Scientist: A threonine on a strand of the target meets our nanobody through both backbone and side chain. The target is an HTH asnC-type domain-containing protein from Actinomycetota, and numbering runs sequentially along each chain.

Target: MDEKDRMILACLREDGRMANTRIAERVGLTERTVRKRLQRLTQDQGLKVLPVIDPDLIGLDTCIYVGFNVERSKLQQVAARVAAMPEVRYLAHVAGPWDLLAEAFLGSREHLADFLLKEIGELEGVTSTETINVLRIAKFGYEWEVPDVTKEHLPEHSIAHPEG

Starting nanobody: QVQLQESGGGLVQAGGSLRLTCALSERISSFNDLGWFRQPPGKEREFVASLLVQFDLPHYTDSVKGRFTISRDNAENTLYLQMNSLKTEDTAVYYCAAARGMVYGRAELYDYWGQGTQVTVSS

Predicted starting complex, target first:
């Protein structure tokens, strides 16, 4: 990823629907070159351009974090099952009082009941859970600023993380 | 030491009602799962109902749905089981139980138990 790629990504961070001609003007490239670079970024380097919306707008007004205690022999199996749940937006192996930590979004009391009692409560190997109700989301951002290549480090944390 | 004490058991005719009370020595909010279990004569202890305290979310075994209601009173530090339309099959010693985490009605995972109260339903 070079400096021109970083400038293209900055344009898309400003406006995810920015026209290739406007990107080209801003970064000092031809439209054809911008198009080729975007194809490479999308195909080879994992660029996705997705809408980000407030979960409340689609009826997912309840956010919880769930800490799991799991039988040691079942940890990988449980993690795979929880990661596959559509309500779960984030799952990590953690150190501390829990073995796993998940973030989930729910749309009703009935949905919450089904999630806790049926999806979570019937998981083989989960010994207990604890929950944190989110009262209000103060920051809801998934965009990344592209680090300057001249900096000494990138943030240590990535999407995938260590076992607890 | 966490202590649980059941009361409100007794003899009742089929079709009648009883309300069981469980007094807790700690605030209800210090637990995330409160449950009622019963042991019928000559049988193993079985799940009746539980409450996920943080969400006030009840769960019942199929045989008591619509007849039994689990509830709590935070100010009195009490858990209740309202038993309506009682049947002779409901005859058992009833126990309350508590866990710090949500254990989803799995008896072996509750840490604190009461000593039980007898419920006898005559025909």
């Amino acid at each position: 990823m070079d400096e021109k790629d970083r400038m293209i990504l900055a344009c898309l961070r400003e406006d995810g629907r920015m026209a290739n001609t406007r990107i080209a003007e801003r970064v000092g490239l031809t439209e054809r070159t911008v198009r080729k670079r975007l194809q490479r970024l999308t195909q080879d380097q994992g660029l996705k351009v997705l809408p980000v919306i407030d979960p409340d707008l689609i009826g997912l007004d309840t956010c919880i974090y769930v800490g799991f205690n799991v039988e040691r022999s079942k940890l990988q199996q449980v993690a795979a099952r929880v990661a596959a749940m559509p309500e779960v937006r984030y799952l990590a192996h953690v150190a501390g009082p829990w073995d796993l930590l998940a973030e989930a979004f729910l749309g009703s009391r009935e949905h919450l009941a089904d999630f806790l009692l049926k999806e979570i409560g019937e998981l083989e190997g989960v010994t207990s859970t604890e929950t944190i109700n989110v009262l209000r989301i103060a920051k809801f951002g998934y965009e990344w600023e592209v680090p300057d290549v001249t900096k000494e480090h990138l943030p240590e944390h990535s999407i995938a993380h260590p076992e607890g | 030491q966490v202590q649980l004490q059941e009361s409100g058991g007794g003899l009742v005719q089929a079709g009648g009602s009883l309300r069981l009370t469980c007094a807790l020595s700690e605030r209800i909010s210090s637990f995330n799962d409160l449950g009622w279990f019963r042991q019928p004569p000559g049988k193993e202890r079985e799940f009746v109902a539980s409450l996920l305290v943080q969400f006030d979310l009840p769960h019942y075994t199929d045989s008591v749905k619509g007849r039994f209601t689990i509830s709590r009173d935070n100010a009195e530090n009490t858990l209740y089981l309202q038993m309506n339309s009682l049947k002779t099959e409901d005859t058992a010693v009833y126990y309350c139980a508590a866990a710090r985490g949500m254990v989803y009605g799995r008896a072996e995972l509750y840490d604190y138990w009461g000593q039980g109260t007898q419920v006898t339903v005559s025909s």

Colleague: That is Thr129, held by the nanobody's CDR3, while CDR2 lies against the neighbouring target helix. All structures and binding effects here are computed, not measured. Each candidate edits the template, our best nanobody so far.

Scientist: In CDR3, Met102 pairs backbones with target Thr129 and touches Thr131. Does Met102→Gln gain or lose affinity?

Colleague: It gains predicted affinity and becomes the template. Glutamine keeps the pairing and hydrogen-bonds to both threonines, whose hydroxyls probably suit an amide better than methionine. Binder Arg106 also gains a bond to target Leu123's backbone.

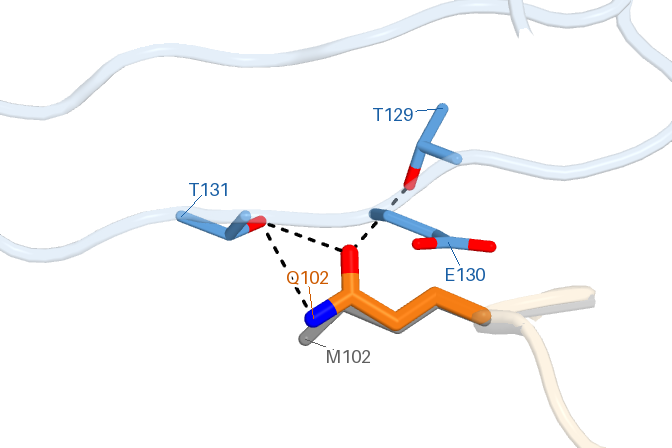
Met102→Gln, old side chain gray and new orange, beside target Thr129 and Thr131 in blue. Only one of the repeated predictions is pictured each time, with dashes for its possible hydrogen bonds; the description keeps to bonds found in a majority of the models.

Scientist: Leu52 touches target Leu116 and Leu117, Asp56's backbone bonds to target Arg109, and Tyr104 lies against target Leu116, Ile120 and Gly121 while bonding to Thr129. How does Leu52→Asn with Asp56→His and Tyr104→Gln compare?

Colleague: It falls far short in prediction, with no reliable binding position. Polar amides may suit this hydrophobic patch poorly.

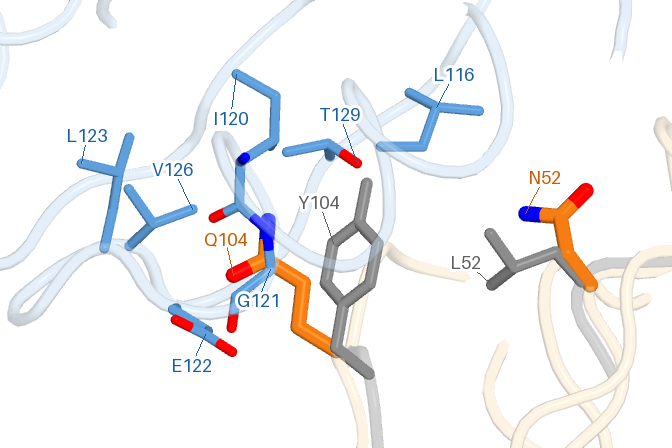
Tyr104→Gln and Leu52→Asn, overlaid on the template's pose, near target Leu116 and Ile120.

Scientist: Leu57 rests on target Ala113 and Leu117, and binder Leu109 on target Thr127. Would Leu57→Phe with Leu109→Tyr leave binding unaffected?

Colleague: No, predicted binding drops sharply. The complex is too uncertain for contacts to explain why.

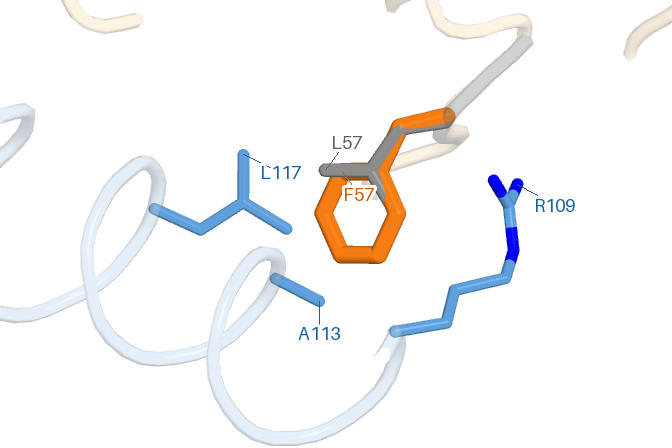
Leu57→Phe, overlaid on the template's pose, near target Ala113 and Leu117.

Scientist: Asp56→Phe and Tyr104→Val revisit the partners of target Arg109 and Thr129. Would binding suffer?

Colleague: Yes, severely, as modelled. Phe56 keeps the backbone bond, and binder Leu57 shifts from target Leu117 to Arg109. Val104 touches only target Leu117 and Gly121, and is probably too short to bridge helix and strand.

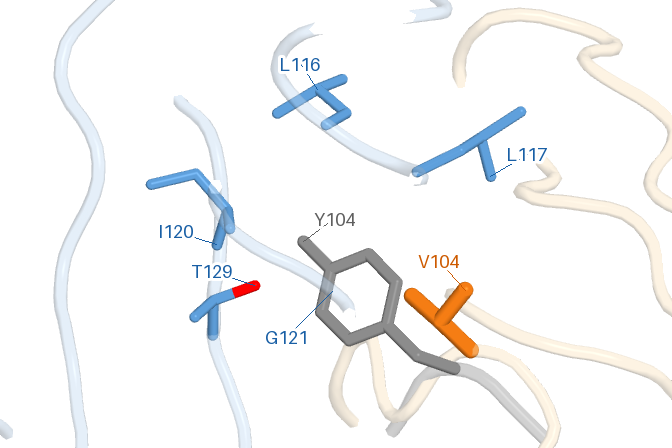
Tyr104→Val beside target Leu117, Gly121 and Thr129.

Scientist: Pro58 grazes target Leu117, Gln102 bonds to both target threonines, and Val103 touches target Ser128. Is Pro58→Val with Gln102→Arg and Val103→Ala an upgrade or a downgrade?

Colleague: A large predicted downgrade, with no dependable pose. Losing glutamine's bonds may contribute, though no edit is isolated.

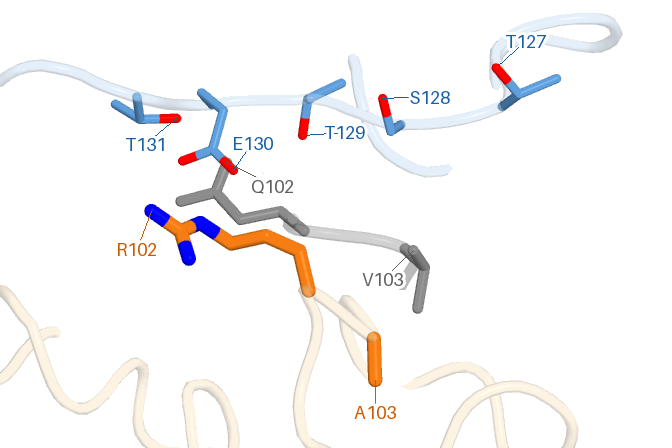
Gln102→Arg and Val103→Ala beside target Ser128, Thr129 and Thr131.

Scientist: Phe55 nestles among target Leu112, Leu116, Thr131 and Asn133, spanning helix and strand like our Tyr104. Where does Phe55→Ile with Tyr104→His land?

Colleague: Far below the template in prediction. Of those four contacts, Ile55 keeps only Thr131. His104 bonds to target Thr129 and Leu116's backbone but loses Ile120. Hydrogen bonds apparently cannot replace the larger rings' hydrophobic coverage.

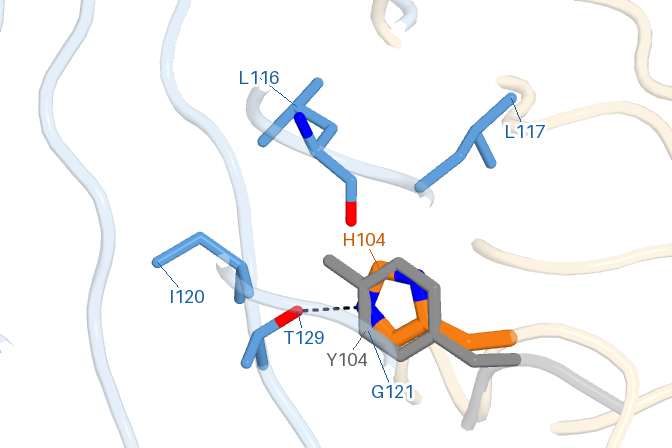
Tyr104→His beside target Leu116, Ile120 and Thr129.

Scientist: Binder Asp33, in CDR1, and Glu108, in CDR3, lack steady contacts, while Gln102 holds the target threonines. Does Asp33→Thr with Gln102→Asp and Glu108→Ser gain or lose affinity?

Colleague: It loses much predicted affinity, and its placement is uncertain. Aspartate is shorter than glutamine and might be repelled by target Glu130, but the other edits could matter too.

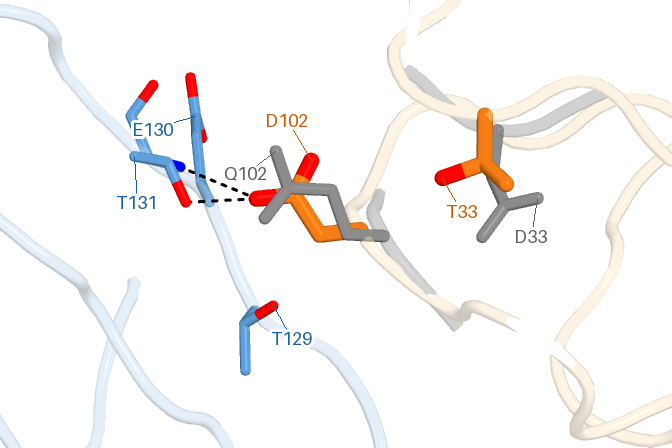
Gln102→Asp and Asp33→Thr with target Thr129, Glu130 and Thr131.

Scientist: Gln54 bonds to target Thr131's backbone, Leu57 touches the target helix, and Leu109 meets target Thr127. How does Gln54→Met with Leu57→Ile and Leu109→Met compare?

Colleague: It is predicted to fall far short, without a trustworthy pose. Methionine cannot reproduce the amide's hydrogen bond, which is one possible cause.

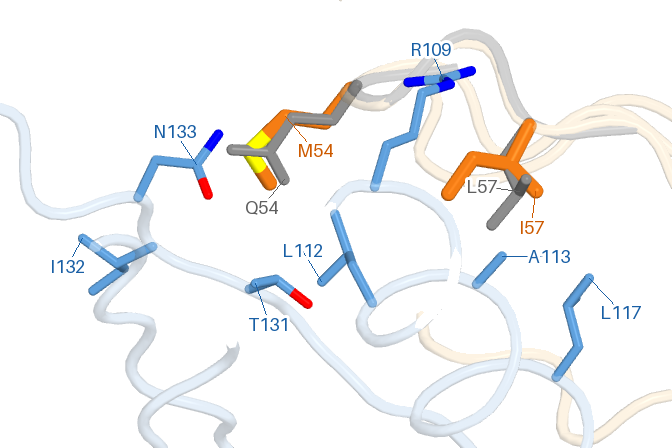
Gln54→Met and Leu57→Ile, overlaid on the template's pose, near target Thr131 and Ala113.

Scientist: Gln54 has that same bond, Gly101 skims target Ser128 through Glu130, and Arg106 bonds to the target backbone at Gly121, Leu123 and Val126. Would Gln54→Ser, Gly101→Gln and Arg106→Leu leave binding unaffected?

Colleague: No, computed binding drops steeply, and no clear arrangement emerges. Leucine's side chain cannot donate hydrogen bonds, which plausibly contributes.

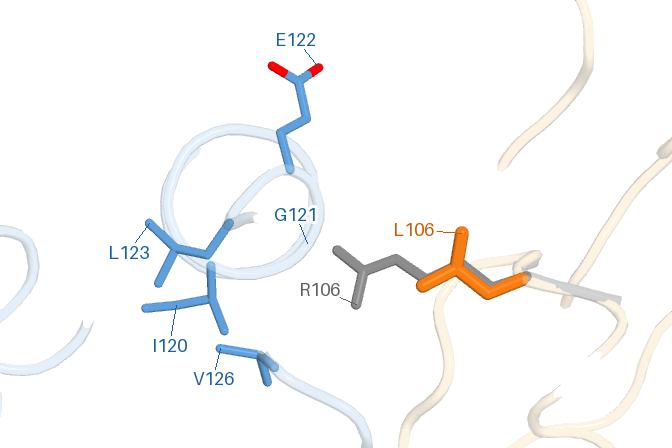
Arg106→Leu, overlaid on the template's pose, near target Gly121, Leu123 and Val126.

Scientist: Asn32 brushes target Glu130, while Leu52 and Phe55 cover the target helix's leucines. With Asn32→Tyr, Leu52→Thr and Phe55→Tyr, would binding suffer?

Colleague: Yes, heavily, in a prediction that leaves the pose unresolved. Burying new hydroxyls against leucines may be costly.

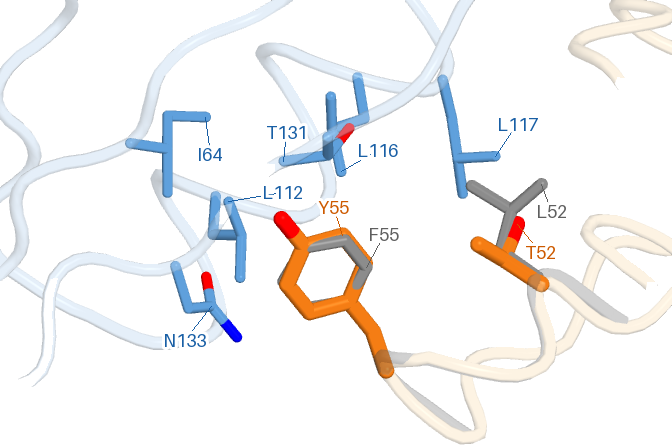
Phe55→Tyr and Leu52→Thr, overlaid on the template's pose, near target Leu112 and Leu116.

Scientist: Is Leu57→Phe alone, replacing the contact with target Ala113 and Leu117, an upgrade or a downgrade?

Colleague: A large predicted downgrade. This edit suffices to harm the present template, but without a reliable pose the reason is unclear.

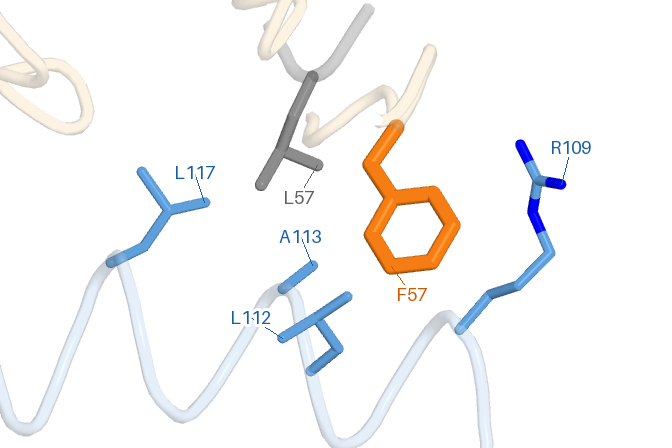
Leu57→Phe beside target Ala113 and Leu117.

Scientist: Arg106 holds the target backbone at Gly121, Leu123 and Val126. Where does Arg106→Lys land?

Colleague: About on par in prediction, so the template stays. Lysine keeps only the Leu123 bond, and binder Phe55 loses target Asn133. A long, positively charged donor seems sufficient.

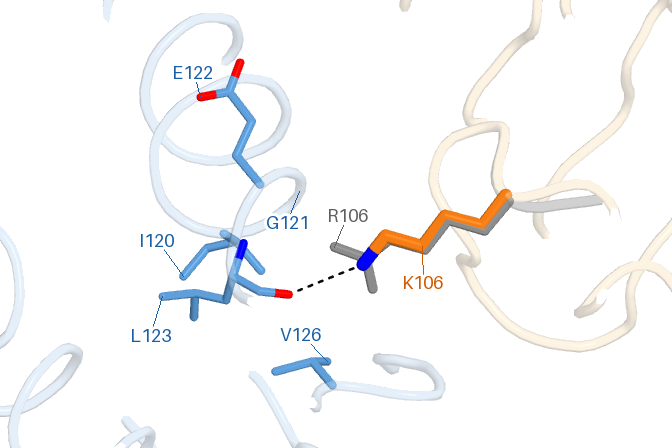
Arg106→Lys beside target Gly121, Leu123 and Val126.

Scientist: Asp56 meets target Arg109, Val103 touches target Ser128, and Arg106 holds that backbone. Does Asp56→Glu with Val103→Ser and Arg106→Ser gain or lose affinity?

Colleague: It loses predicted affinity heavily, with no convincing placement. Ser106 is probably too short to reach that backbone, though its share of the loss is unknown.

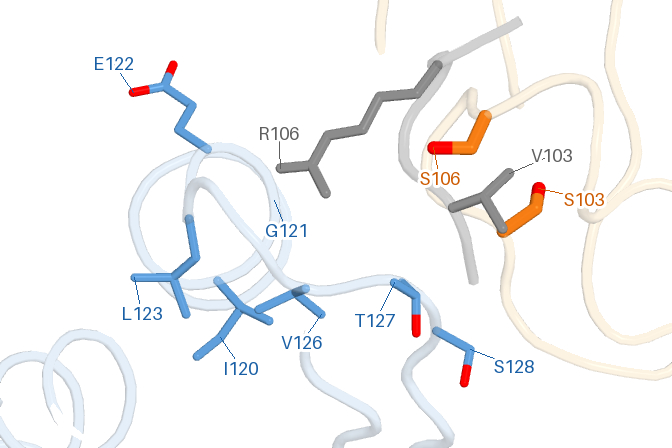
Arg106→Ser and Val103→Ser beside target Leu123, Val126 and Ser128.

Scientist: Leu57 touches target Ala113 and Leu117, and Gly101 hardly reaches the target strand. How does Leu57→Phe with Gly101→Ser compare?

Colleague: It outperforms the template in prediction and replaces it. Phe57 covers target Arg109, Leu112, Ala113 and Leu116, and Ser101 bonds to target Glu130, though binder Tyr104 loses target Leu116. Since Phe57 alone does badly, serine makes the difference, perhaps by steadying a pose that accommodates the ring.

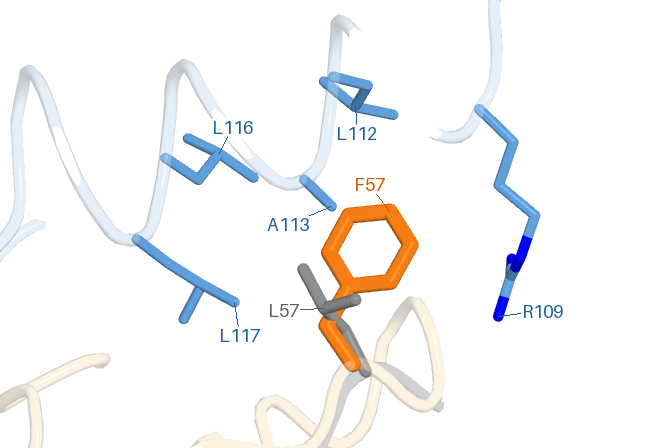
Leu57→Phe beside target Arg109, Leu112, Ala113 and Leu116.

Scientist: Phe57 now covers that helix, and Arg106 still grips the target backbone. Would Phe57→Val with Arg106→His leave binding unaffected?

Colleague: No, modelled binding drops greatly. Val57 touches just target Ala113 and Leu117, and His106 merely grazes target Gly121. Both probably lack reach.

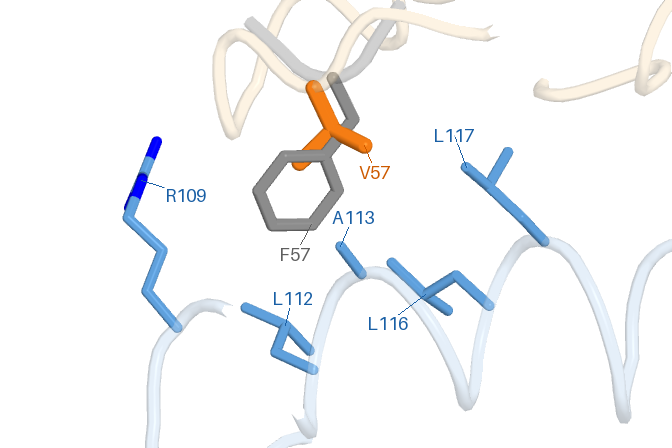
Phe57→Val beside target Ala113, Leu116 and Leu117.

Scientist: Ser101 bonds to target Glu130, Arg106 to the target backbone, and Leu109 touches target Thr127. With Ser101→Ala, Arg106→Lys and Leu109→Tyr, would binding suffer?

Colleague: No, predicted binding improves, and this becomes the template. Tyr109 keeps target Thr127 and bonds to Glu71, Lys106 bonds to the target backbone at Leu123 and Val126, and binder Tyr104 regains target Leu116. Ala101 gives up the Glu130 bond, so that bond is dispensable here. The new tyrosine hydroxyl may help, but no candidate isolates it.

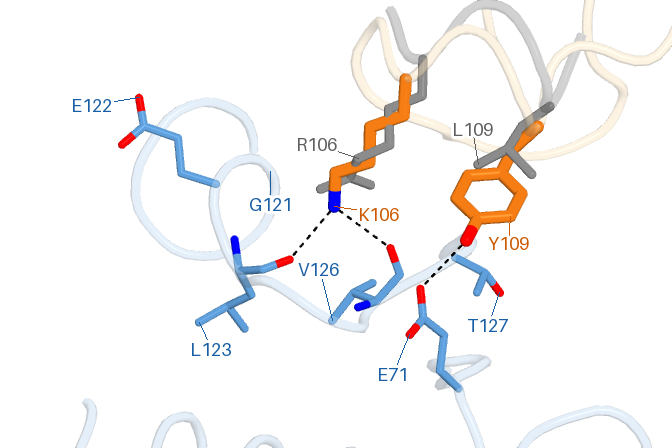
Arg106→Lys and Leu109→Tyr beside target Glu71, Leu123, Val126 and Thr127.

Scientist: Which design is best overall?

Colleague: That one, carrying Leu57→Phe, Gly101→Ala, Met102→Gln, Arg106→Lys and Leu109→Tyr. It is predicted to bind far better than the start, with a confidently modelled interface.

Final nanobody: QVQLQESGGGLVQAGGSLRLTCALSERISSFNDLGWFRQPPGKEREFVASLLVQFDFPHYTDSVKGRFTISRDNAENTLYLQMNSLKTEDTAVYYCAAARAQVYGKAEYYDYWGQGTQVTVSS

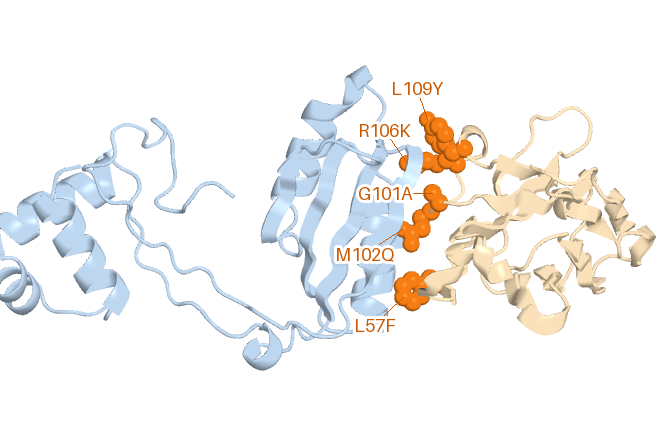
The final complex, target pale blue and binder pale orange, with side chains changed from the start as orange spheres.

Scientist: What does this target want from a binder?

Colleague: The predictions favor hydrophobic cover for its helix, from binder Leu52, Phe55, Phe57 and Tyr104, although Phe57 succeeds only alongside serine or alanine at 101. Along the target's strand and loops they favor hydrogen bonds: Gln54 and Gln102 for the threonines, lysine or arginine at 106 for the backbone, and possibly Tyr109 for target Glu71. They argue against shrinking binder 55, 104 or 106, making 52 polar, or charging 102, though those warnings all come from combined edits.